Designing a minibinder for a bacterial thiol peroxidase

How do you grip a surface where acids, bases and oily side chains sit close together, many of them on loops? Covering the oily parts is favorable, but every charge pulled out of water needs a partner. That is the problem this site on a bacterial thiol peroxidase poses for our 65-residue minibinder. The structures and binding effects you will see, however plausible, are computed and not measured.

Here is the target: MTERTGITSIKGNPLTLLGEEIKVGQKAPNFKVRTGLAPNTEITLDSSKGKVRVFNVVPSLDTGVCEAQTIRFNEEAVKLGDGVEIMTVSMDLPPAQGRFCGHQLKGAAKIKMASDYAEKSFAMNYGILLKEWQVCGRGVFVVDKNDTVKYVQYCPKIEEQPDFDKALQAIKSLL

And here is the starting binder: MEFDPGFSLFSYEDLLENADPDDPDYQELLRVYRALKRGEGGFDENLLRLIELASRIKRKTFPDI

A model of the two together, with the target as the first chain:
């Protein structure tokens, strides 16, 4: 698997991304992520067919920067309406993601949560798997209704929020 | 559903490398993790405890994430 250095870091310490870099204009890779521990909870790219997709990618929902990122996208999802699906992707087990929705989103989630714990197919196919921690890095991907990638951010500093303004600009340009 | 030993608990290994081993939450997390791997006790109860303990430890161990 391709190892990419010099892309992301934590407090000045380099981290390694595994997988190929996703570029604007390419076909969005498929994935198999899960909303529960049972096999019939699988979600793929086609599960959101007909919508603009936003992948809100975080290392773990149990940490403060990830929590704030996800709350912000939930707030924006309310404003953006039904033509957009925002899906949070992390390696947290599906019951842990459910706990986050209940506690941190107060059971009022507009966004989806999906876990890449079982196969890591999202993290590998989107080139956002952290070699050292075996979780996702921080990032945002926007995919249009035709499965074309329109926005990509691999966050250069794990401790900082993504560029919400640029992500939102890309999303709104597709509506 | 039974706890699958093949599940990646990569966050547990990260916590072992970075968390304070004298933290009572760490010792309880390790105990619950082992119980789940061995199929001991109630699965749902132990899984919920694992999730809560890991959440508390992650917030302490990774304040910048």
């Amino acid at each position: 698997m391709t190892e990419r250095t010099g892309i992301t870091s934590i407090k000045g310490n380099p981290l390694t991304l595994l997988g190929e870099e996703i570029k604007v204009g390419q076909k969005a890779p498929n994935f198999k992520v899960r909303t529960g521990l049972a096999p019939n909870t699988e979600i793929t790219l086609d599960s959101s067919k007909g919508k603009v997709r936003v992948f809100n990618v975080v290392p773990s929902l149990d940490t403060g920067v990830c929590e704030a990122q996800t709350i912000r996208f939930n707030e924006e999802a309310v404003k953006l309406g039904d033509g957009v699906e925002i899906m949070t992707v992390s390696m947290d087990l599906p019951p842990a993601q459910g706990r986050f929705c209940g506690h941190q989103l107060k059971g009022a989630a507009k966004i989806k949560m999906a876990s890449d714990y079982a196969e890591k197919s999202f993290a590998m196919n989107y080139g956002i798997l952290l070699k050292e921690w075996q979780v996702c890095g921080r990032g945002v991907f926007v995919v249009d209704k035709n499965d074309t990638v329109k926005y990509v951010q691999y966050c250069p500093k794990i401790e900082e929020q993504p560029d919400f303004d640029k992500a939102l600009q890309a999303i709104k340009s597709l509506l | 559903m039974e706890f699958d030993p093949g599940f990646s608990l990569f966050s547990y290994e990260d916590l072992l490398e970075n968390a304070d081993p004298d933290d009572p939450d760490y010792q309880e997390l390790l105990r619950v993790y082992r119980a789940l791997k061995r199929g001991e006790g109630g699965f749902d109860e132990n899984l919920l405890r694992l999730i809560e303990l890991a959440s508390r430890i992650k917030r302490k161990t990774f304040p910048d994430i």

Each mutant is built on the best design so far, the incumbent, and compared with it. Replacements are always in the binder, and I'll say whenever a residue belongs to the target.

1. What F10->V, S55->D, R59->F and F62->I do, basically, is sharply reduce predicted binding. The mutant has no reliable pose, so we reason from the incumbent. There, on the third helix, S55 hydrogen-bonds to target D62 and R99, and R59 forms a salt bridge with target E67. Adding an acid beside target D62 while removing a base plausibly hurts, though we can't separate the four replacements.

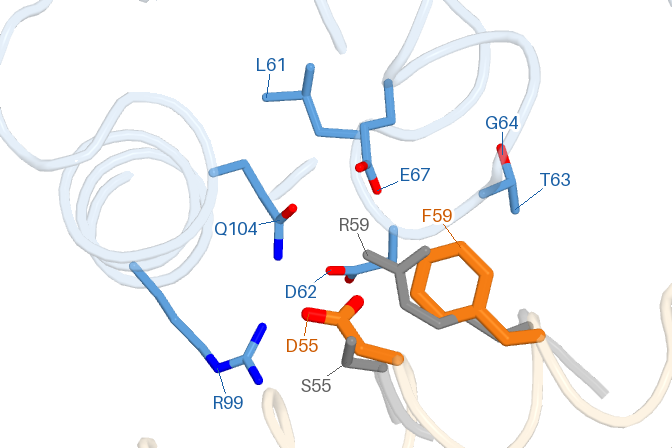
R59->F and S55->D are laid onto the earlier pose near target D62, E67 and R99, with old side chains gray, new ones orange and target residues blue. Here and below, any dashes link polar atoms that lie close in one sampled model; the text follows the consensus of the predictions, so the two can differ.

2. If the binder is given M1->F, K58->Q and I65->L, it is expected to bind worse. In the incumbent, M1 touches target L37, K58 pairs with target D62 and D92, and the terminal I65 nestles among target P59, T63, W133 and I158. Glutamine lacks lysine's charge and leucine branches differently from isoleucine, but without a trustworthy pose these remain suspects.

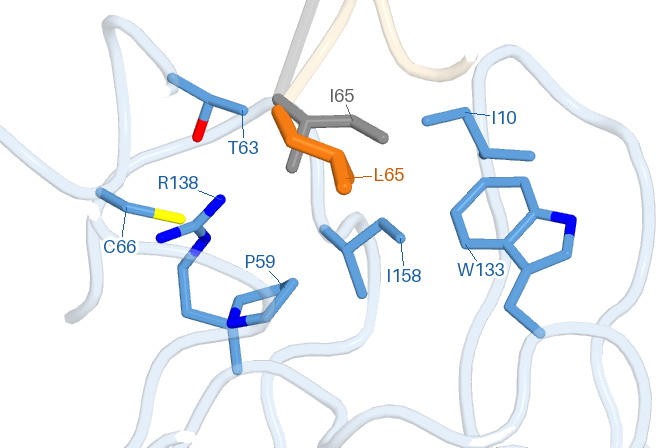
I65->L is shown with target P59, T63, W133 and I158.

3. Our model estimates that E52->S, F62->P and I65->F greatly diminish binding. It cannot place this mutant with confidence. Serine can't reproduce E52's salt bridge to target R99, proline restricts the tail's backbone, and phenylalanine may be too bulky for the spot I65 fills.

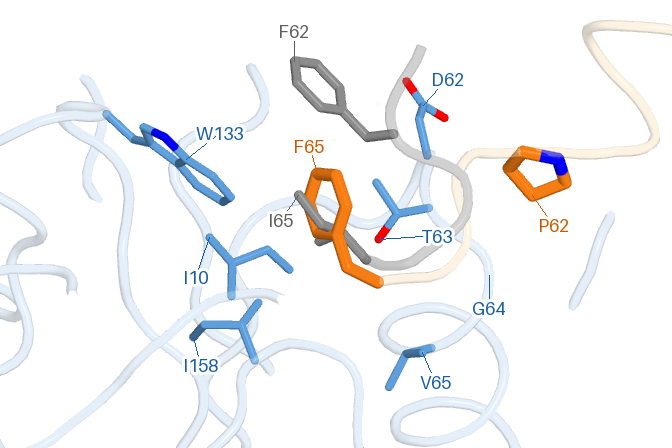
I65->F and F62->P appear beside target T63, W133 and I158.

4. For F10->V, E52->T, R59->K and I65->L, the predicted direction of binding is steeply downward. No dependable pose emerges. Two of these replacements look conservative, yet lysine offers fewer hydrogen bonds than arginine, and leucine reshapes the tail's tip. Meanwhile F10, which rests on target V135, shrinks, and position 52 loses its charge. Any of these could contribute.

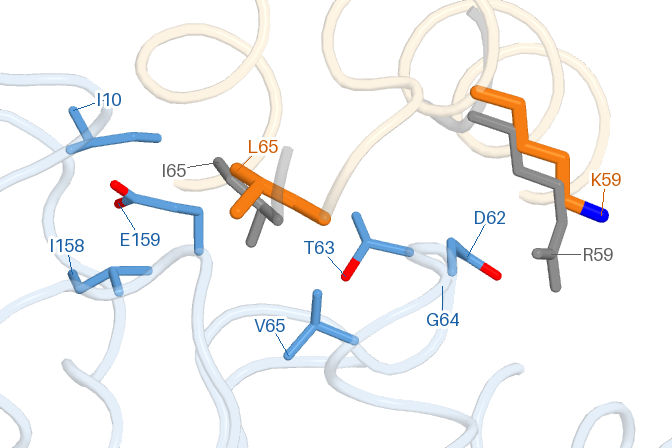
I65->L and R59->K are shown near target D62, T63 and I158.

5. In this model, F7->M, F10->L, I51->A and D64->I appear to leave the binder far worse at binding. In the incumbent, F7 lies against target Y117, F10 against target V135, and I51 against target P95 and A96, while D64 pairs with target K11. Trimming three oily side chains and removing a charge may cost too much at once, though we have no firm pose to check.

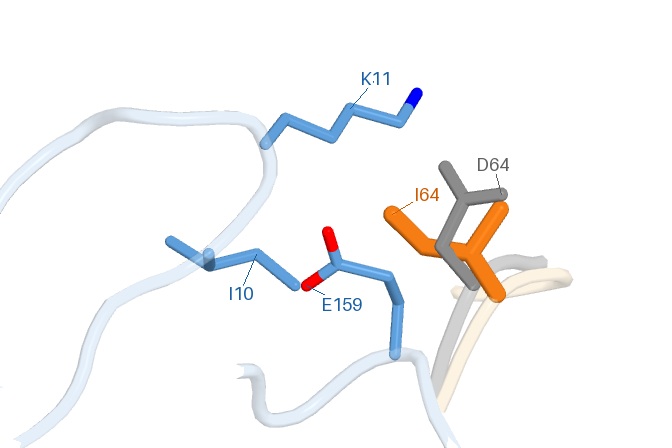
D64->I is shown with target I10, K11 and E159.

6. In the event of E52->H, predicted affinity stays about where it is. Histidine gives up the salt bridge to target R99 and finds no lasting partner, while F10 picks up contact with target W133. So that bridge looks dispensable, as salt bridges exposed to water often are. The starting design remains the incumbent.

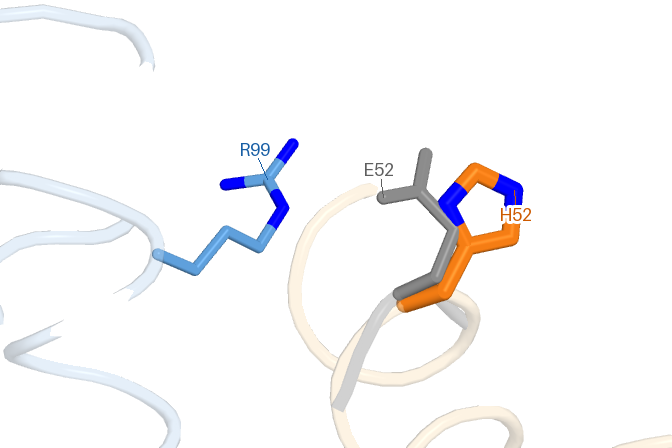
E52->H appears beside target R99.

7. What L9->Y, F10->D and F62->L do, basically, is cut predicted binding severely. In the incumbent, L9 has no regular partner and F62 only grazes target T63. That points suspicion at the aspartate, which brings a charge toward the oily target V135, but the pose is uncertain and three things change together.

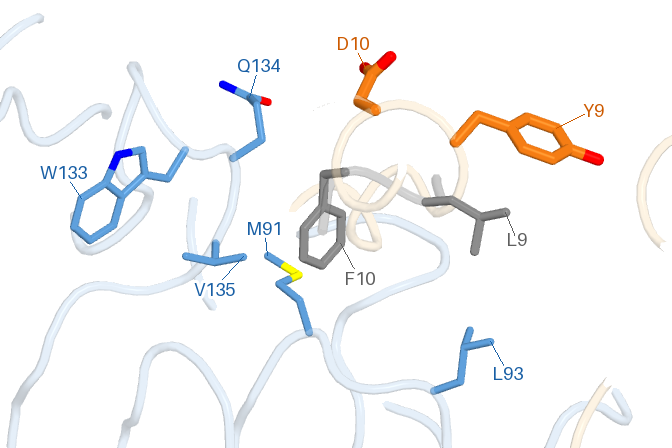
F10->D and L9->Y are laid onto the earlier pose near target L93, W133 and V135.

8. Give the binder L9->S, D14->E, K58->H and I65->F, and it is predicted to bind much worse. The first two positions, on the first helix, make no stable contact in the incumbent. Histidine is shorter than lysine and mostly neutral, so it probably serves the target's acids poorly, and a ring again replaces I65. The model settles on no clear pose.

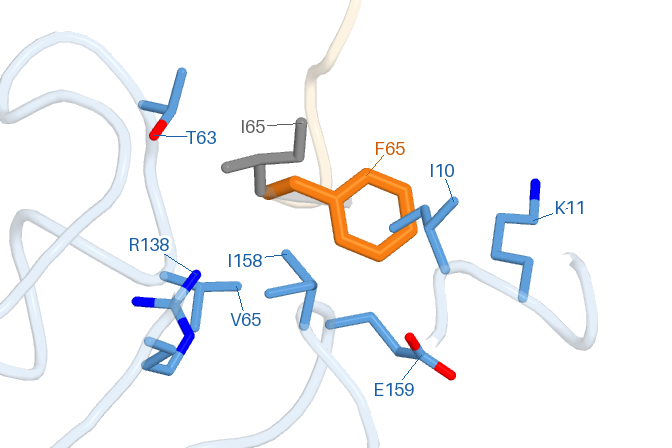
I65->F is laid onto the earlier pose near target T63, V65, R138 and I158.

9. Our model estimates that D14->E, K58->M, F62->T and D64->N weaken binding drastically. Methionine and asparagine roughly preserve size but erase the charges that pair K58 with target D62 and D92, and D64 with target K11. With no reliable pose, lost charge pairing is our best inference.

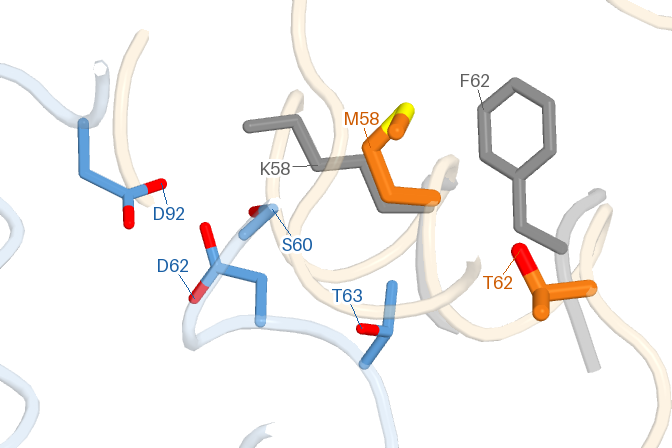
K58->M and F62->T are laid onto the earlier pose beside target S60, D62, T63 and D92.

10. For K58->A alone, the computed direction of binding is downward. Now we can assign responsibility. This lysine reaches from the third helix to hydrogen-bond with target S60 and form salt bridges with target D62 and D92. A methyl group can do neither job, and the model no longer places the binder convincingly.

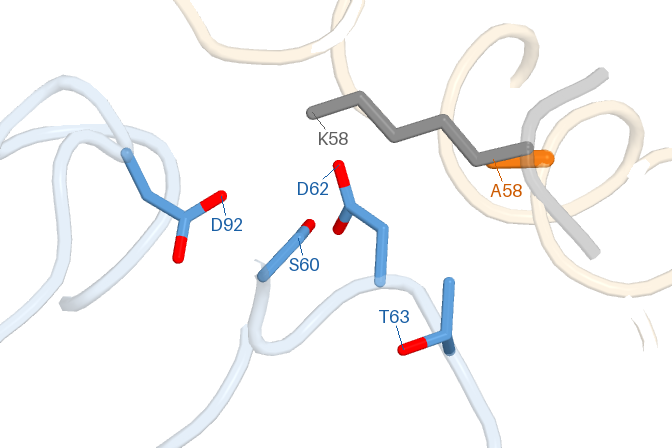
K58->A is shown with target S60, D62, T63 and D92.

11. In this model, F10->R appears to leave the binder far better at binding, and the mutant becomes the incumbent. Curiously, the arginine, on the first helix, leaves target V135 and holds on to nothing in the target. Elsewhere, F7 gains packing against target L93, and I51 and E52 against target R99. E52 loses its salt bridge, M1 leaves target L37, and R59 stops leaning on target D62. Perhaps the binder seats itself differently, but these contacts don't explain so large a gain.

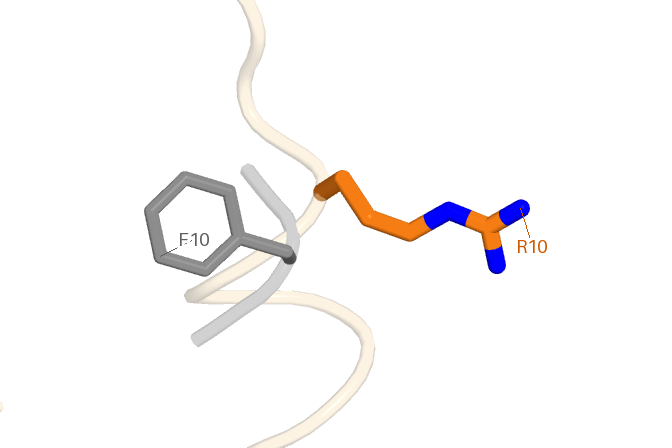
F10->R is shown with the old binder laid onto the new pose and no target residue close enough to draw.

12. In the event of F7->M, I51->T, S55->A and R59->F, modelled affinity drops a long way. The incumbent's F7 spans target L37, L93 and Y117, a patch that flexible methionine may cover less well than a flat ring. Phenylalanine at 59 also cannot pair with target E67. Lacking a credible pose, we can't divide the blame among the four.

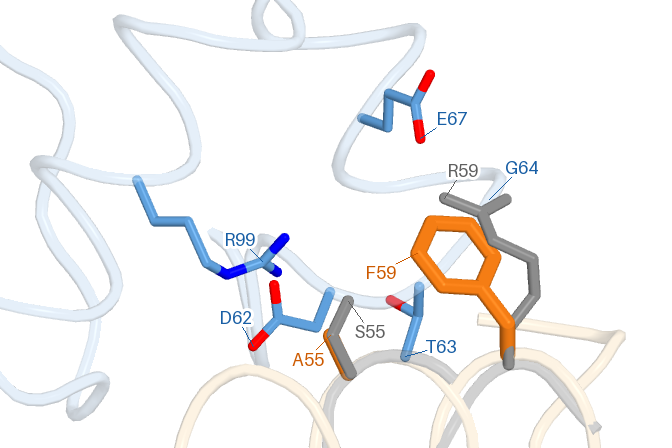
R59->F and S55->A appear near target D62, E67 and R99.

13. What P5->Y, S11->P, L48->D and I51->T do, basically, is boost predicted binding, so all four carry forward. On the third helix, D48 makes a backbone hydrogen bond with target R99, where L48 had no steady partner. T51 hydrogen-bonds to that same arginine and still touches target A96, while L47 takes over contact with target P95. Y5 and P11 make no lasting contact. The new polar bonds may help, but no replacement is tested alone.

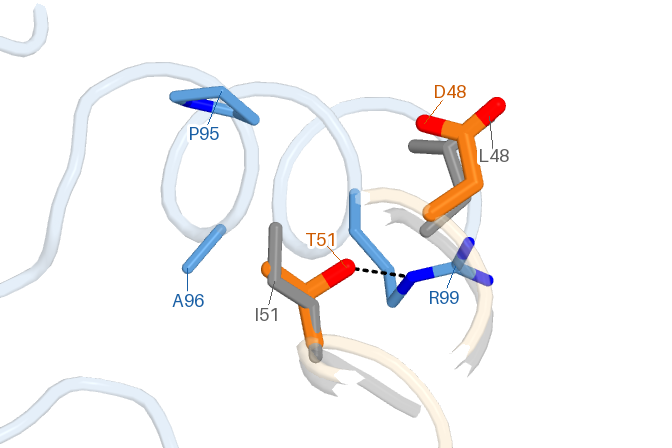
I51->T and L48->D are shown with target P95, A96 and R99.

14. If the binder is given F43->T, D48->K, R59->H and I65->A, it is expected to bind far worse. A65 keeps the backbone hydrogen bonds to target T63, V65, C66 and R138, but no longer reaches target P59, W133 or I158, which suggests that the side chain's bulk matters. K48 and T51 both lack the earlier bonds to target R99, perhaps because lysine repels it. H59 trades the salt bridge for hydrogen bonds to target E67 and the backbone of target D62, and position 43 loses a faint touch on target L37.

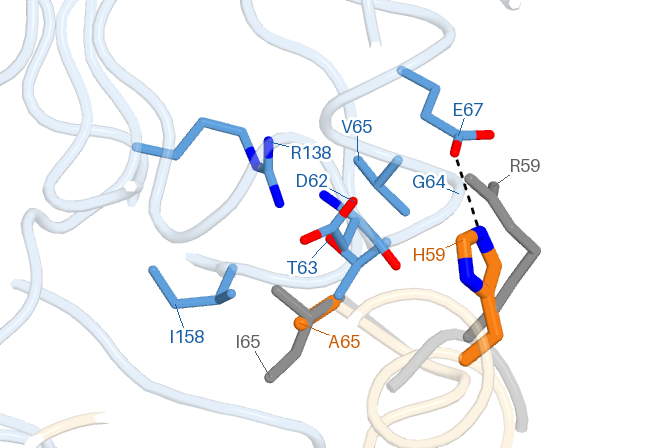
I65->A and R59->H appear with target D62, T63, E67, R138 and I158.

15. Our model estimates that G41->D, T51->L and S55->A boost binding, giving us a new incumbent. L51 covers target P95 and A96, A55 stays against target D62, and D41, in a loop, has no steady partner. The hydrogen bonds from positions 48, 51 and 55 disappear, as does the packing of Y12 on target L93 and L47 on target P95. Leucine's oily fit may outweigh polar bonds that compete with water, though the credit belongs to the trio.

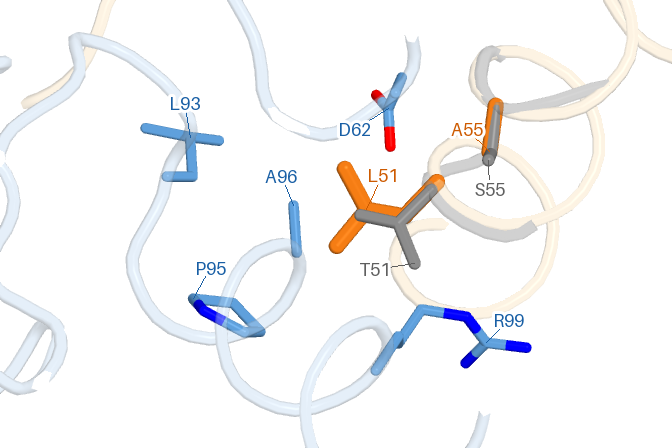
T51->L and S55->A are shown near target D62, P95, A96 and R99.

16. For K58->F, R59->Q and D64->E, the predicted direction of binding is sharply downward. F58 still touches target D62 but loses lysine's salt bridges and hydrogen bond. Q59 rests on target T63 instead of pairing with target E67. E64 keeps its charge and touches target K11, yet forms no salt bridge, perhaps because it is longer. Contact without charge pairing seems insufficient here.

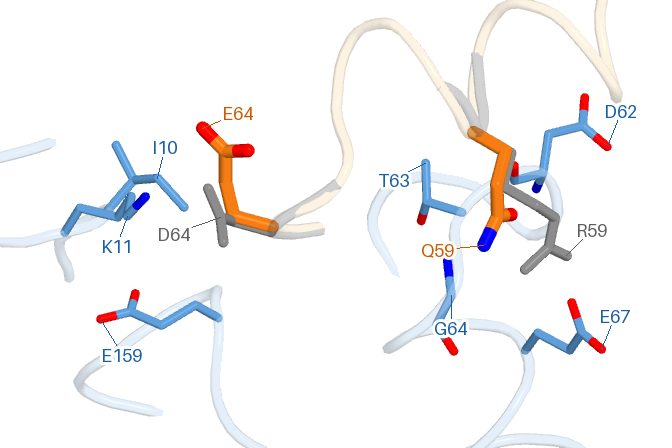
D64->E and R59->Q appear beside target K11, T63 and E67.

The best design overall is mutant 15, which has a confident modelled interface and is predicted to bind far better than the start. It carries P5->Y, F10->R, S11->P, G41->D, L48->D, I51->L and S55->A.

Here is its sequence: MEFDYGFSLRPYEDLLENADPDDPDYQELLRVYRALKRGEDGFDENLDRLLELAARIKRKTFPDI

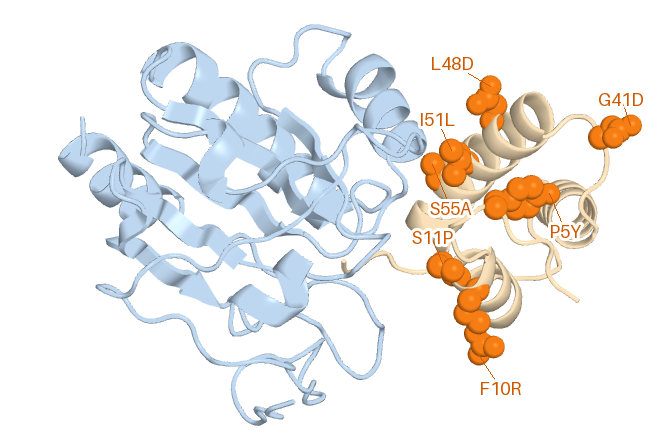
The final complex is shown with the target pale blue, the binder pale orange and the side chains that differ from the start as orange spheres.

So what does this target want? The predictions favor matched charges flanked by well-fitted oily side chains. The clearest case is lysine at 58, facing target S60, D62 and D92. Arginine at 59 pairs with target E67, and aspartate at 64 with target K11. Phenylalanine at 7 covers target L37, L93 and Y117, leucine at 51 covers target P95 and A96, and a small alanine suffices at 55. Isoleucine at 65 supplies both packing and backbone hydrogen bonds. Apart from position 58, these preferences rest on replacements made in groups.

Position 10 favors arginine over phenylalanine even without a steady contact, and the salt bridge from 52 is optional. The predictions argue against neutralizing 58 and, more tentatively, against disturbing the charge pairs at 59 and 64, putting an acid at 55, or reshaping the side chains at 7 and 65.